Side-chain substitutions in a minibinder against a GCN5-related N-acetyltransferase

The target is a GCN5-related N-acetyltransferase: MTQIEPKTADLVAHYAVLTKETMPELARTTHRHWPVKNDHCFQRIVLDTVCGGVWYDHLARPAYKHLTRAQALQAISLCSDIIDGTADLNALNKQSLVWRGKLS

The starting binder is: MDALVAEFRRRAPGLSPREKVRELRRLFERSGYGSRDPIFELFLRRVARRGSRNLPRHMRIYMRFMARVRRRAAAAAQ

Folding the sequences together gives this model.
Amino acid sequence: MTQIEPKTADLVAHYAVLTKETMPELARTTHRHWPVKNDHCFQRIVLDTVCGGVWYDHLARPAYKHLTRAQALQAISLCSDIIDGTADLNALNKQSLVWRGKLS
Amino acid sequence: MDALVAEFRRRAPGLSPREKVRELRRLFERSGYGSRDPIFELFLRRVARRGSRNLPRHMRIYMRFMARVRRRAAAAAQ
């Protein structure tokens, strides 16, 4: 079977599936304790964390057209760590809100 | 998918972390999944850190990703 190397667009699409479908489904079923449940909340948290601040200050809109390969990989890795519980979603959400002036 | 998970779970007891990663890489490569894929490498690194914890979930996530990549590649070749 021929090896197929994923393109950056494939990585971005995977990130989109994780934040739009997989993580919201988990939040409704097996991870009901998560502080957020909606796709745009997961996208905010992940993109802010990858960028180290409010992602609008680092990326042009829409984000999916402007992620580098490295950023897409970082986003996917973070999604996987959140799903596995090795990244603390509550803490990441709070940090995102702090950056946005919504928490002290 | 379920067969790969079951085979790994039968072989994993008594394996060191390095041996677990080596065995899982071998099983996936035998089944036609790439070892030069950065998402596969992230998956293997997770197994090294966590062992078999949540393995079925992370395997399904990876397989869904690769199915999409393969469909894109097949469509482009037509």

All structures are predicted, and each effect comes from comparing computed assessments of the interface rather than from measurement.

The first trial puts valine in place of binder Asp37, a loop residue against target Pro6, and, in helix 4, lysine in place of Ile61, phenylalanine in place of Met66 and glycine in place of Arg70. Ile61 grazes target Leu18 and Ile83, while Met66 and Arg70 adjoin target Ile4. The modelled interface deteriorates sharply, leaving no reliable pose, and the starting design remains the incumbent. A charge near nonpolar residues or a helix-weakening glycine may be responsible.

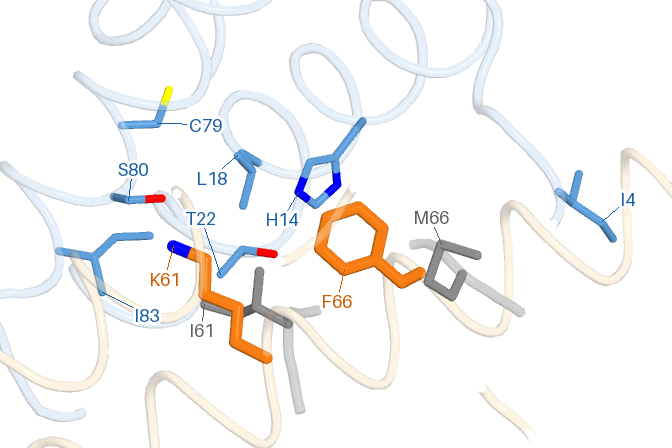
Lysine in place of Ile61 and phenylalanine in place of Met66, overlaid on the earlier pose, with old side chains gray, new ones orange and target residues, including Ile4, Leu18 and Ile83, blue. Only one of the repeated predictions is pictured each time, with dashes for its possible hydrogen bonds; a bond that most other predictions lack is treated as absent in the text.

The second trial puts leucine in place of loop residue Arg50, which pairs with target Asp84 and touches Thr86, and methionine in place of Arg68, which grazes target Ala13, His14 and Val17 from helix 4. The calculation favors the pair, and both are kept. Leucine rests on target Asp84 and Thr86, methionine rests on Ala13 and His14, and binder Arg53 gains a hydrogen bond to the Asp84 backbone. Closer packing plausibly outweighs the lost salt bridge.

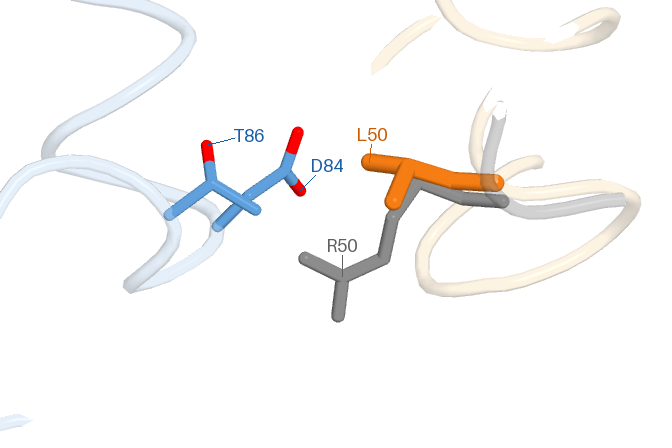
Leucine in place of Arg50, beside target Asp84 and Thr86.

Next come valine in place of Asn54 and arginine in place of His58, two helix 4 residues hydrogen-bonded to target Asp84. This variant is predicted to bind worse. Valine makes no lasting contact, arginine bonds to target Ser80 instead, and binder Arg53 loses its bond, probably leaving Asp84 short of polar partners.

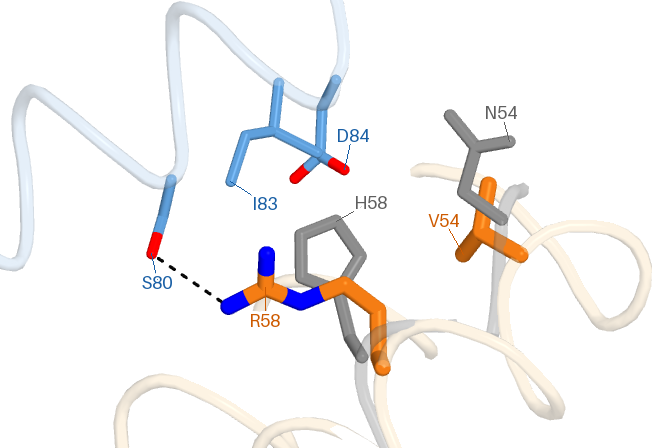
Arginine in place of His58 and valine in place of Asn54, near target Ser80 and Asp84.

The fourth trial combines arginine in place of Glu29, asparagine in place of Gly34, valine in place of Ile39 and tyrosine in place of Arg64. The first two make little or no contact, but Ile39 in helix 3 lies against target Leu11 and Ile76, and Arg64 in helix 4 pairs with target Glu21. The set is strongly disfavored. No dependable pose emerges, perhaps because a hydrophobic contact shrinks as a salt bridge disappears.

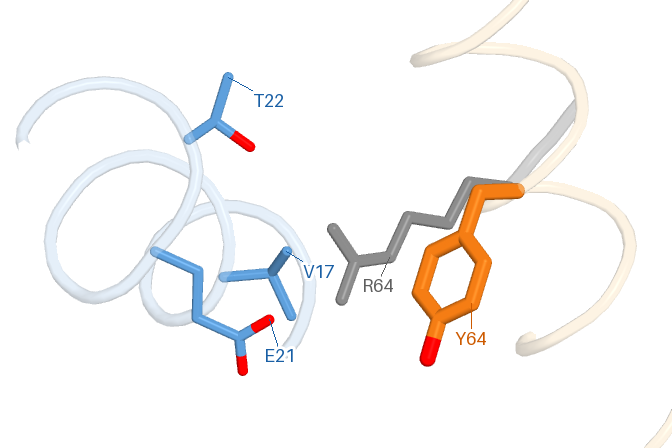
Tyrosine in place of Arg64, overlaid on the earlier pose near target Val17 and Glu21.

The fifth trial introduces tyrosine in place of Arg49, a helix 3 partner of target Asp81, with leucine in place of Phe65 and methionine in place of Val69. Both helix 4 residues cover target Pro6 and Asp10, and Phe65 also reaches Leu11 and His14. Predicted binding is far worse. The binder cannot be placed reliably, possibly for want of the broad aromatic ring.

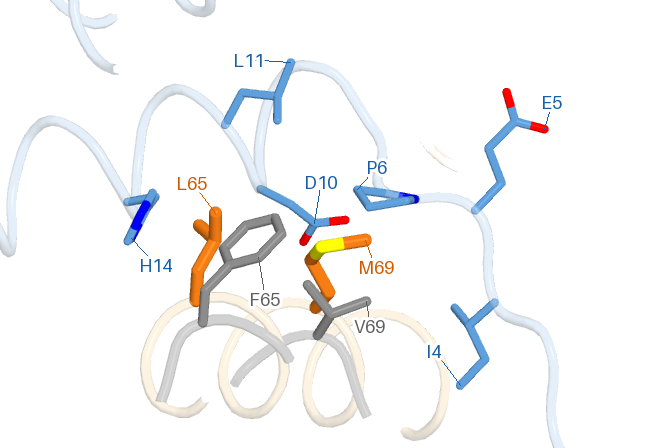
Leucine in place of Phe65 and methionine in place of Val69, overlaid on the earlier pose near target Pro6 and His14.

Asparagine in place of that same Phe65 then accompanies valine in place of Arg30, glutamine in place of Gly32 and lysine in place of Arg36, three residues that brush the target's N-terminal segment. Together they are predicted to destabilize the complex severely. The pose is again uncertain, and losing the ring's packing seems the likeliest cause.

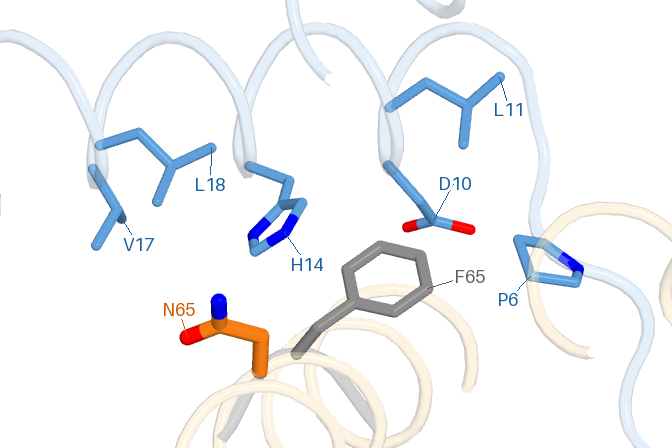
Asparagine in place of Phe65, overlaid on the earlier pose near target Pro6, Leu11 and His14.

The seventh trial tests methionine in place of Leu50, which rests on target Asp84 and Thr86, lysine in place of Arg57, near target Leu26 and Ile83, and glutamine in place of Ala73, against target Ile4. The modelled interface deteriorates. Glutamine bonds to target Asp10 and the Glu5 backbone, but binder Phe65 leaves Asp10 and binder Asn54 releases target Asp84, suggesting that the new bonds cost existing contacts.

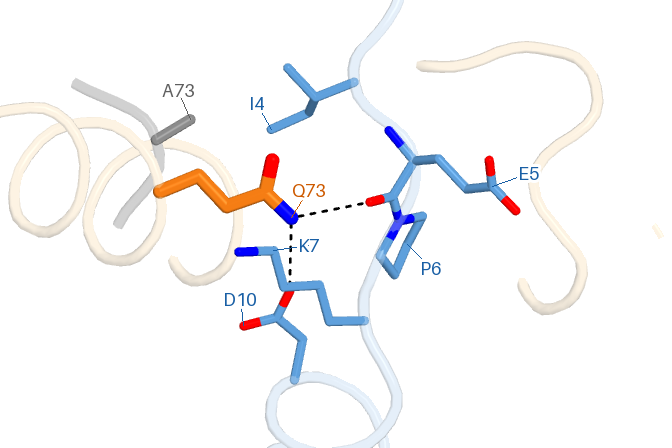
Glutamine in place of Ala73, beside target Ile4, Glu5 and Asp10.

The eighth trial puts leucine in place of Arg30, asparagine in place of Arg46, lysine in place of Arg53 and valine in place of His58. The last three all engage target Asp84, and Arg46 in helix 3 also pairs with target Asp81. The calculation strongly disfavors this set and finds no trustworthy pose, probably because the acidic patch loses several partners at once.

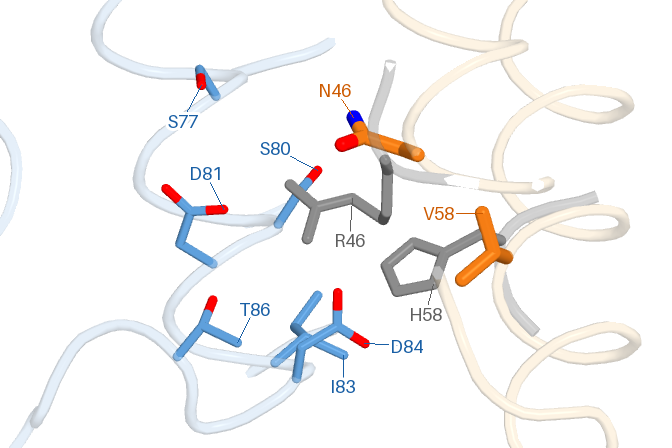
Asparagine in place of Arg46 and valine in place of His58, overlaid on the earlier pose near target Asp81 and Asp84.

Helix 4 next receives isoleucine in place of Arg53, which bonds to the backbone of target Asp84, and lysine in place of the lightly engaged Arg57. The design is predicted to bind worse. Lysine remains marginal and isoleucine's side chain cannot donate a hydrogen bond, so the lost bond may explain the decline.

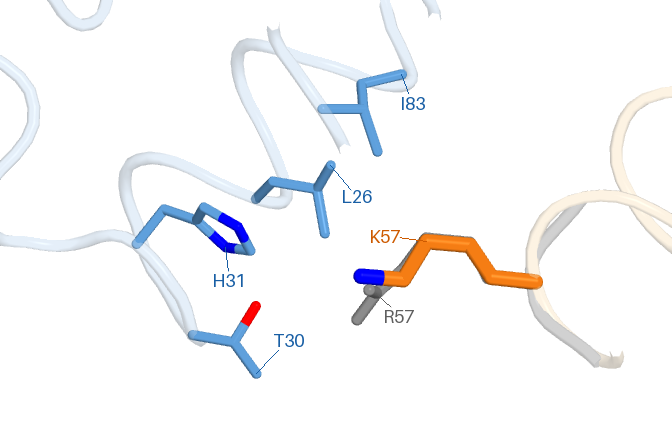
Lysine in place of Arg57, near target Leu26, His31 and Ile83.

The tenth trial combines glutamate in place of Asp2, outside the interface, glutamine in place of Leu42, which meets target Ser77 from helix 3, and arginine in place of His58, bonded to target Asp84. The modelled interface improves, giving a new incumbent. Glutamine bonds to the backbone of target Leu73, and binder Arg46 gains bonds to Ser77. Unlike in the third trial, Arg58 forms a salt bridge with Asp84, perhaps offsetting the bond that binder Asn54 loses. The value of this arginine apparently depends on its neighbors.

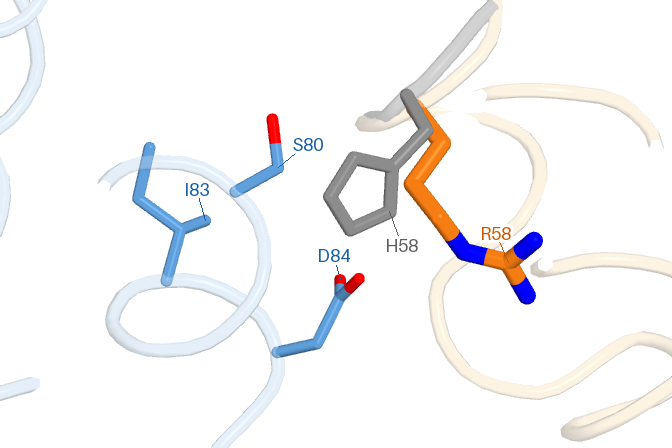
Arginine in place of His58, beside target Ser80, Ile83 and Asp84.

The eleventh trial alters positions with no lasting target contact: phenylalanine in place of Arg9 in helix 1, glutamine in place of Arg45 in helix 3, proline in place of Gly51 in the following loop and arginine in place of Ala74 in helix 4. They are predicted to stabilize the complex, and all are kept. Binder Arg57 now pairs with target Asp84 and bonds to the Ile83 backbone. The effect appears indirect, conceivably through proline stiffening the loop, although no substitution is isolated.

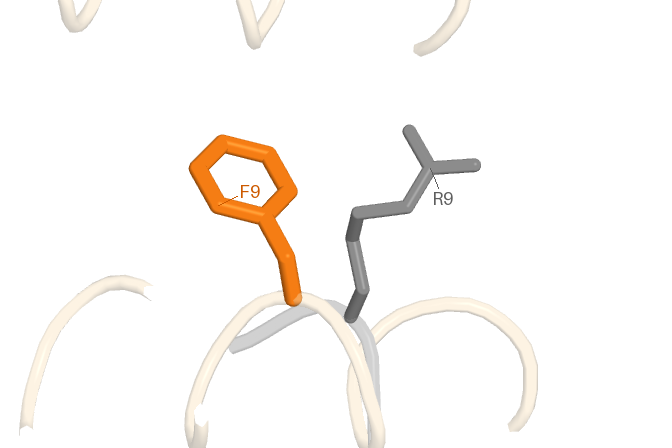
Phenylalanine in place of Arg9, with no target residue close enough to draw.

The twelfth trial puts tyrosine in place of Arg36, lysine in place of Ile39, histidine in place of Arg70 and proline in place of Arg72. Arg36 and Arg72 pair with target Glu5 and Asp10 respectively, Ile39 meets target Leu11 and Ile76, and Arg70 skims target Ile4. Predicted binding is much worse, with no credible pose. Lost salt bridges, a charge on a hydrophobic patch and proline within helix 4 could each contribute.

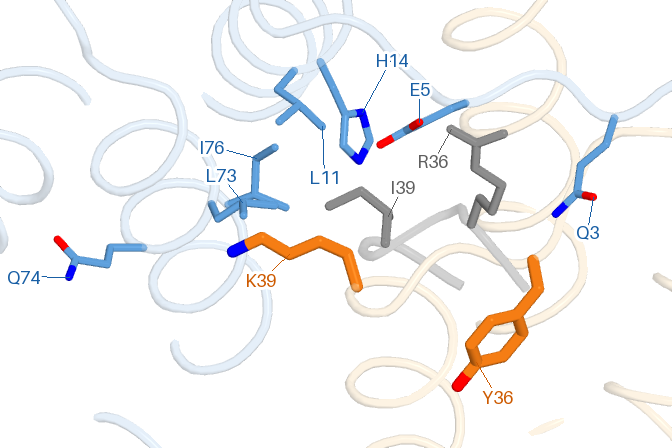
Lysine in place of Ile39 and tyrosine in place of Arg36, overlaid on the earlier pose near target Glu5, Leu11 and Ile76.

Aspartate in place of Gln42, which contacts target Leu73 and Ser77, is then paired with tyrosine in place of Phe65, which covers target Pro6, Leu11 and His14. The modelled interface is about as good as before, and the incumbent stays. Aspartate only grazes target Ser80, while tyrosine retains His14. An aromatic ring may suffice here, though the thinner contacts do not explain the tie.

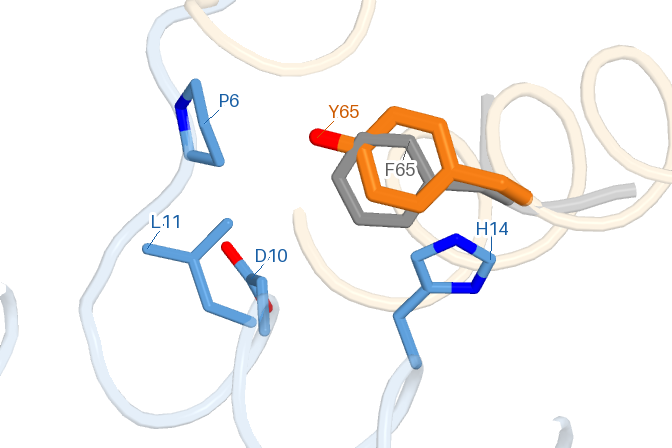
Tyrosine in place of Phe65, beside target Pro6, Leu11 and His14.

The fourteenth trial repeats aspartate in place of Gln42, adding leucine in place of Ile39, against target Leu11 and Ile76, and threonine in place of Phe43, a helix 3 residue without lasting target contact. The calculation disfavors the combination. Leucine retains only Ile76, and binder Arg57 loses its salt bridge. Since aspartate is tolerated in the preceding trial, suspicion falls on the other two substitutions.

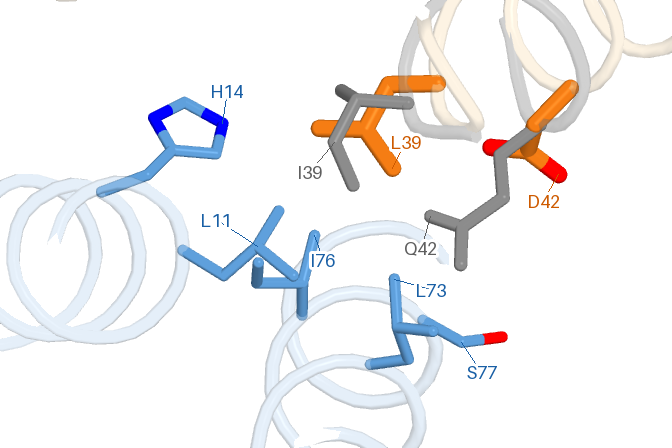
Leucine in place of Ile39 and aspartate in place of Gln42, near target Leu11, Ile76 and Ser77.

Next are lysine in place of Arg36, phenylalanine in place of Gln42 and tyrosine in place of Arg64, replacing partners of target Glu5, Leu73 and Glu21 respectively. The modelled interface deteriorates greatly, and no pose is secure. As in the fourth trial, losing the charge opposite Glu21 is a plausible but unisolated cause.

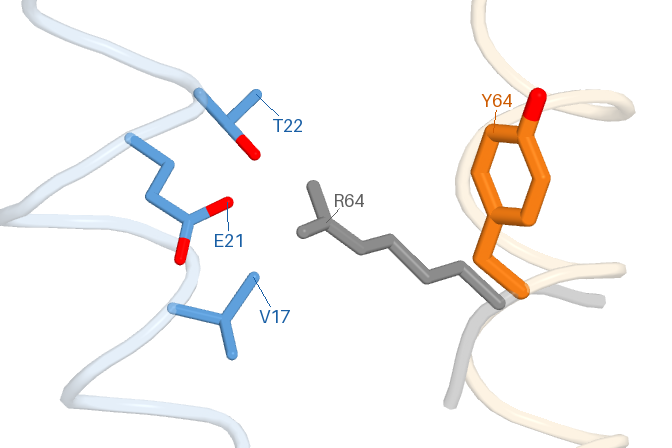
Tyrosine in place of Arg64, overlaid on the earlier pose near target Val17, Glu21 and Thr22.

The sixteenth trial puts phenylalanine in place of Leu50, on target Asp84 and Thr86, and lysine in place of Arg70, which skims target Ile4. This pair is predicted to destabilize the complex. Lysine changes little, whereas the ring retains only Thr86 and binder Arg58 loses its packing against Asp84, suggesting that leucine fits this corner better.

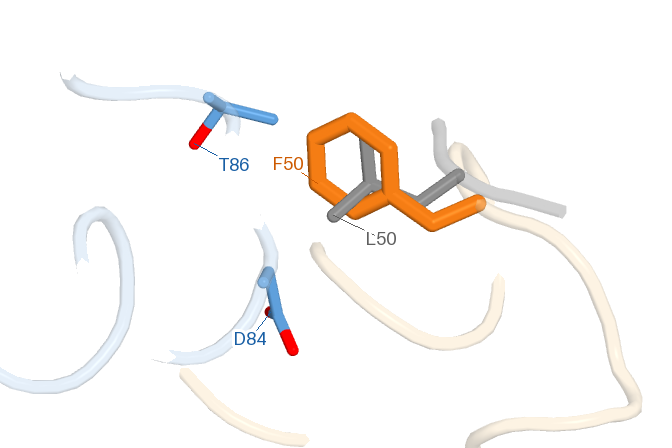
Phenylalanine in place of Leu50, beside target Asp84 and Thr86.

The seventeenth trial introduces glutamate in place of Gln42, glycine in place of Pro51, serine in place of Arg58 and arginine in place of Ala67. Only Gln42 and Arg58 steadily contact the target, the former at Leu73 and Ser77 and the latter at Asp84. The set is heavily disfavored and yields no reliable pose. Removing a positive charge and adding a negative one near an acidic helix may be to blame.

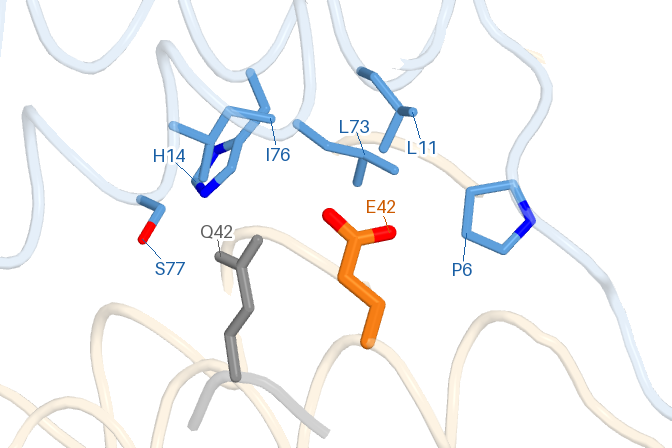
Glutamate in place of Gln42, overlaid on the earlier pose near target Leu73 and Ser77.

The eighteenth trial restores arginine in place of Leu50 and puts leucine in place of Ile39, Arg58 and Arg70. Leu50 and Arg58 contact target Asp84, Ile39 meets target Leu11 and Ile76, and Arg70 is peripheral. The variant is predicted to bind far worse. Leu39 keeps both partners and Leu58 lies against target Ser80, Ile83 and Asp84, but Arg50 makes no lasting contact. The loss of salt bridges to Asp84 from binder positions 46 and 58 probably dominates.

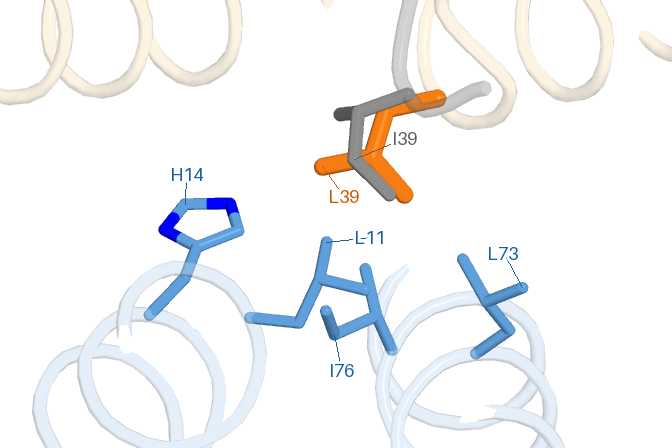
Leucine in place of Ile39, beside target Leu11 and Ile76.

The nineteenth trial puts alanine in place of Arg36, the loop partner of target Glu5, and serine in place of Arg46, which engages target Ser77, Ser80, Asp81 and Asp84. The modelled interface deteriorates markedly. Alanine still holds Glu5 through its backbone, but serine scarcely reaches Asp84, and binder Gln42 loses its contacts. Shortening Arg46 is probably the larger loss.

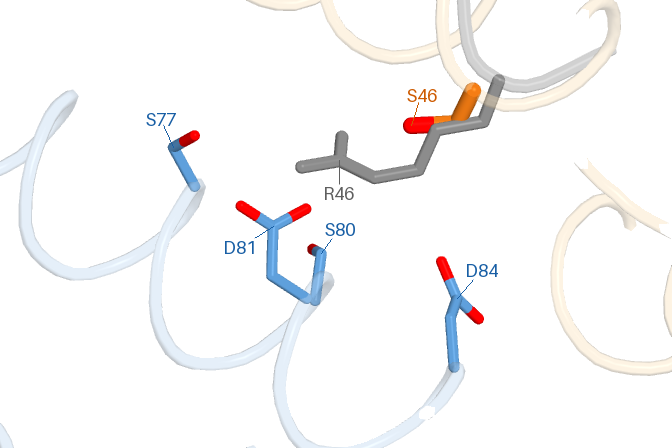
Serine in place of Arg46, near target Ser77, Asp81 and Asp84.

The best design overall carries the substitutions of the second, tenth and eleventh trials and is predicted to bind far better than the start, with a confidently modelled interface: MEALVAEFFRRAPGLSPREKVRELRRLFERSGYGSRDPIFEQFLQRVARLPSRNLPRRMRIYMRFMAMVRRRARAAAQ

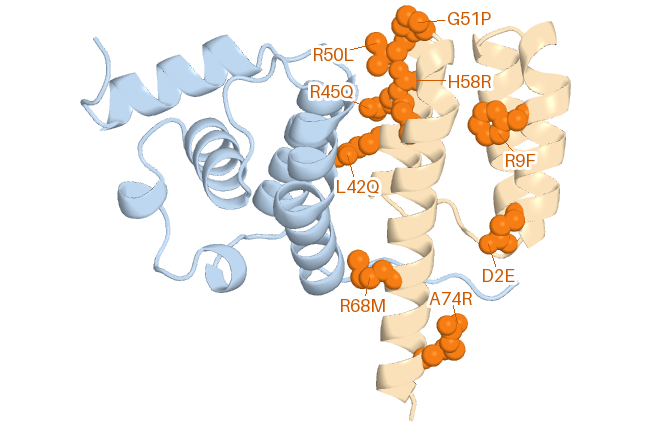
The whole final complex, with the target pale blue, the binder pale orange and side chains that differ from the start as orange spheres.

The predictions favor a binder that meets this target's acidic residues with long, positive side chains: Arg46, Arg57 and Arg58 around target Asp81 and Asp84, and Arg36, Arg64 and Arg72 opposite target Glu5, Glu21 and Asp10. They also favor well-fitted nonpolar packing, with Ile39 on target Leu11 and Ile76, Leu50 by target Thr86, and Met68 and an aromatic residue at position 65 on target His14. Glutamine at binder position 42 adds a hydrogen bond but appears dispensable. Although substitutions are always tested in groups, the calculations argue against depriving target Asp84 of polar partners, shortening binder Arg46, replacing Ile39 or Arg64, and removing the ring at position 65.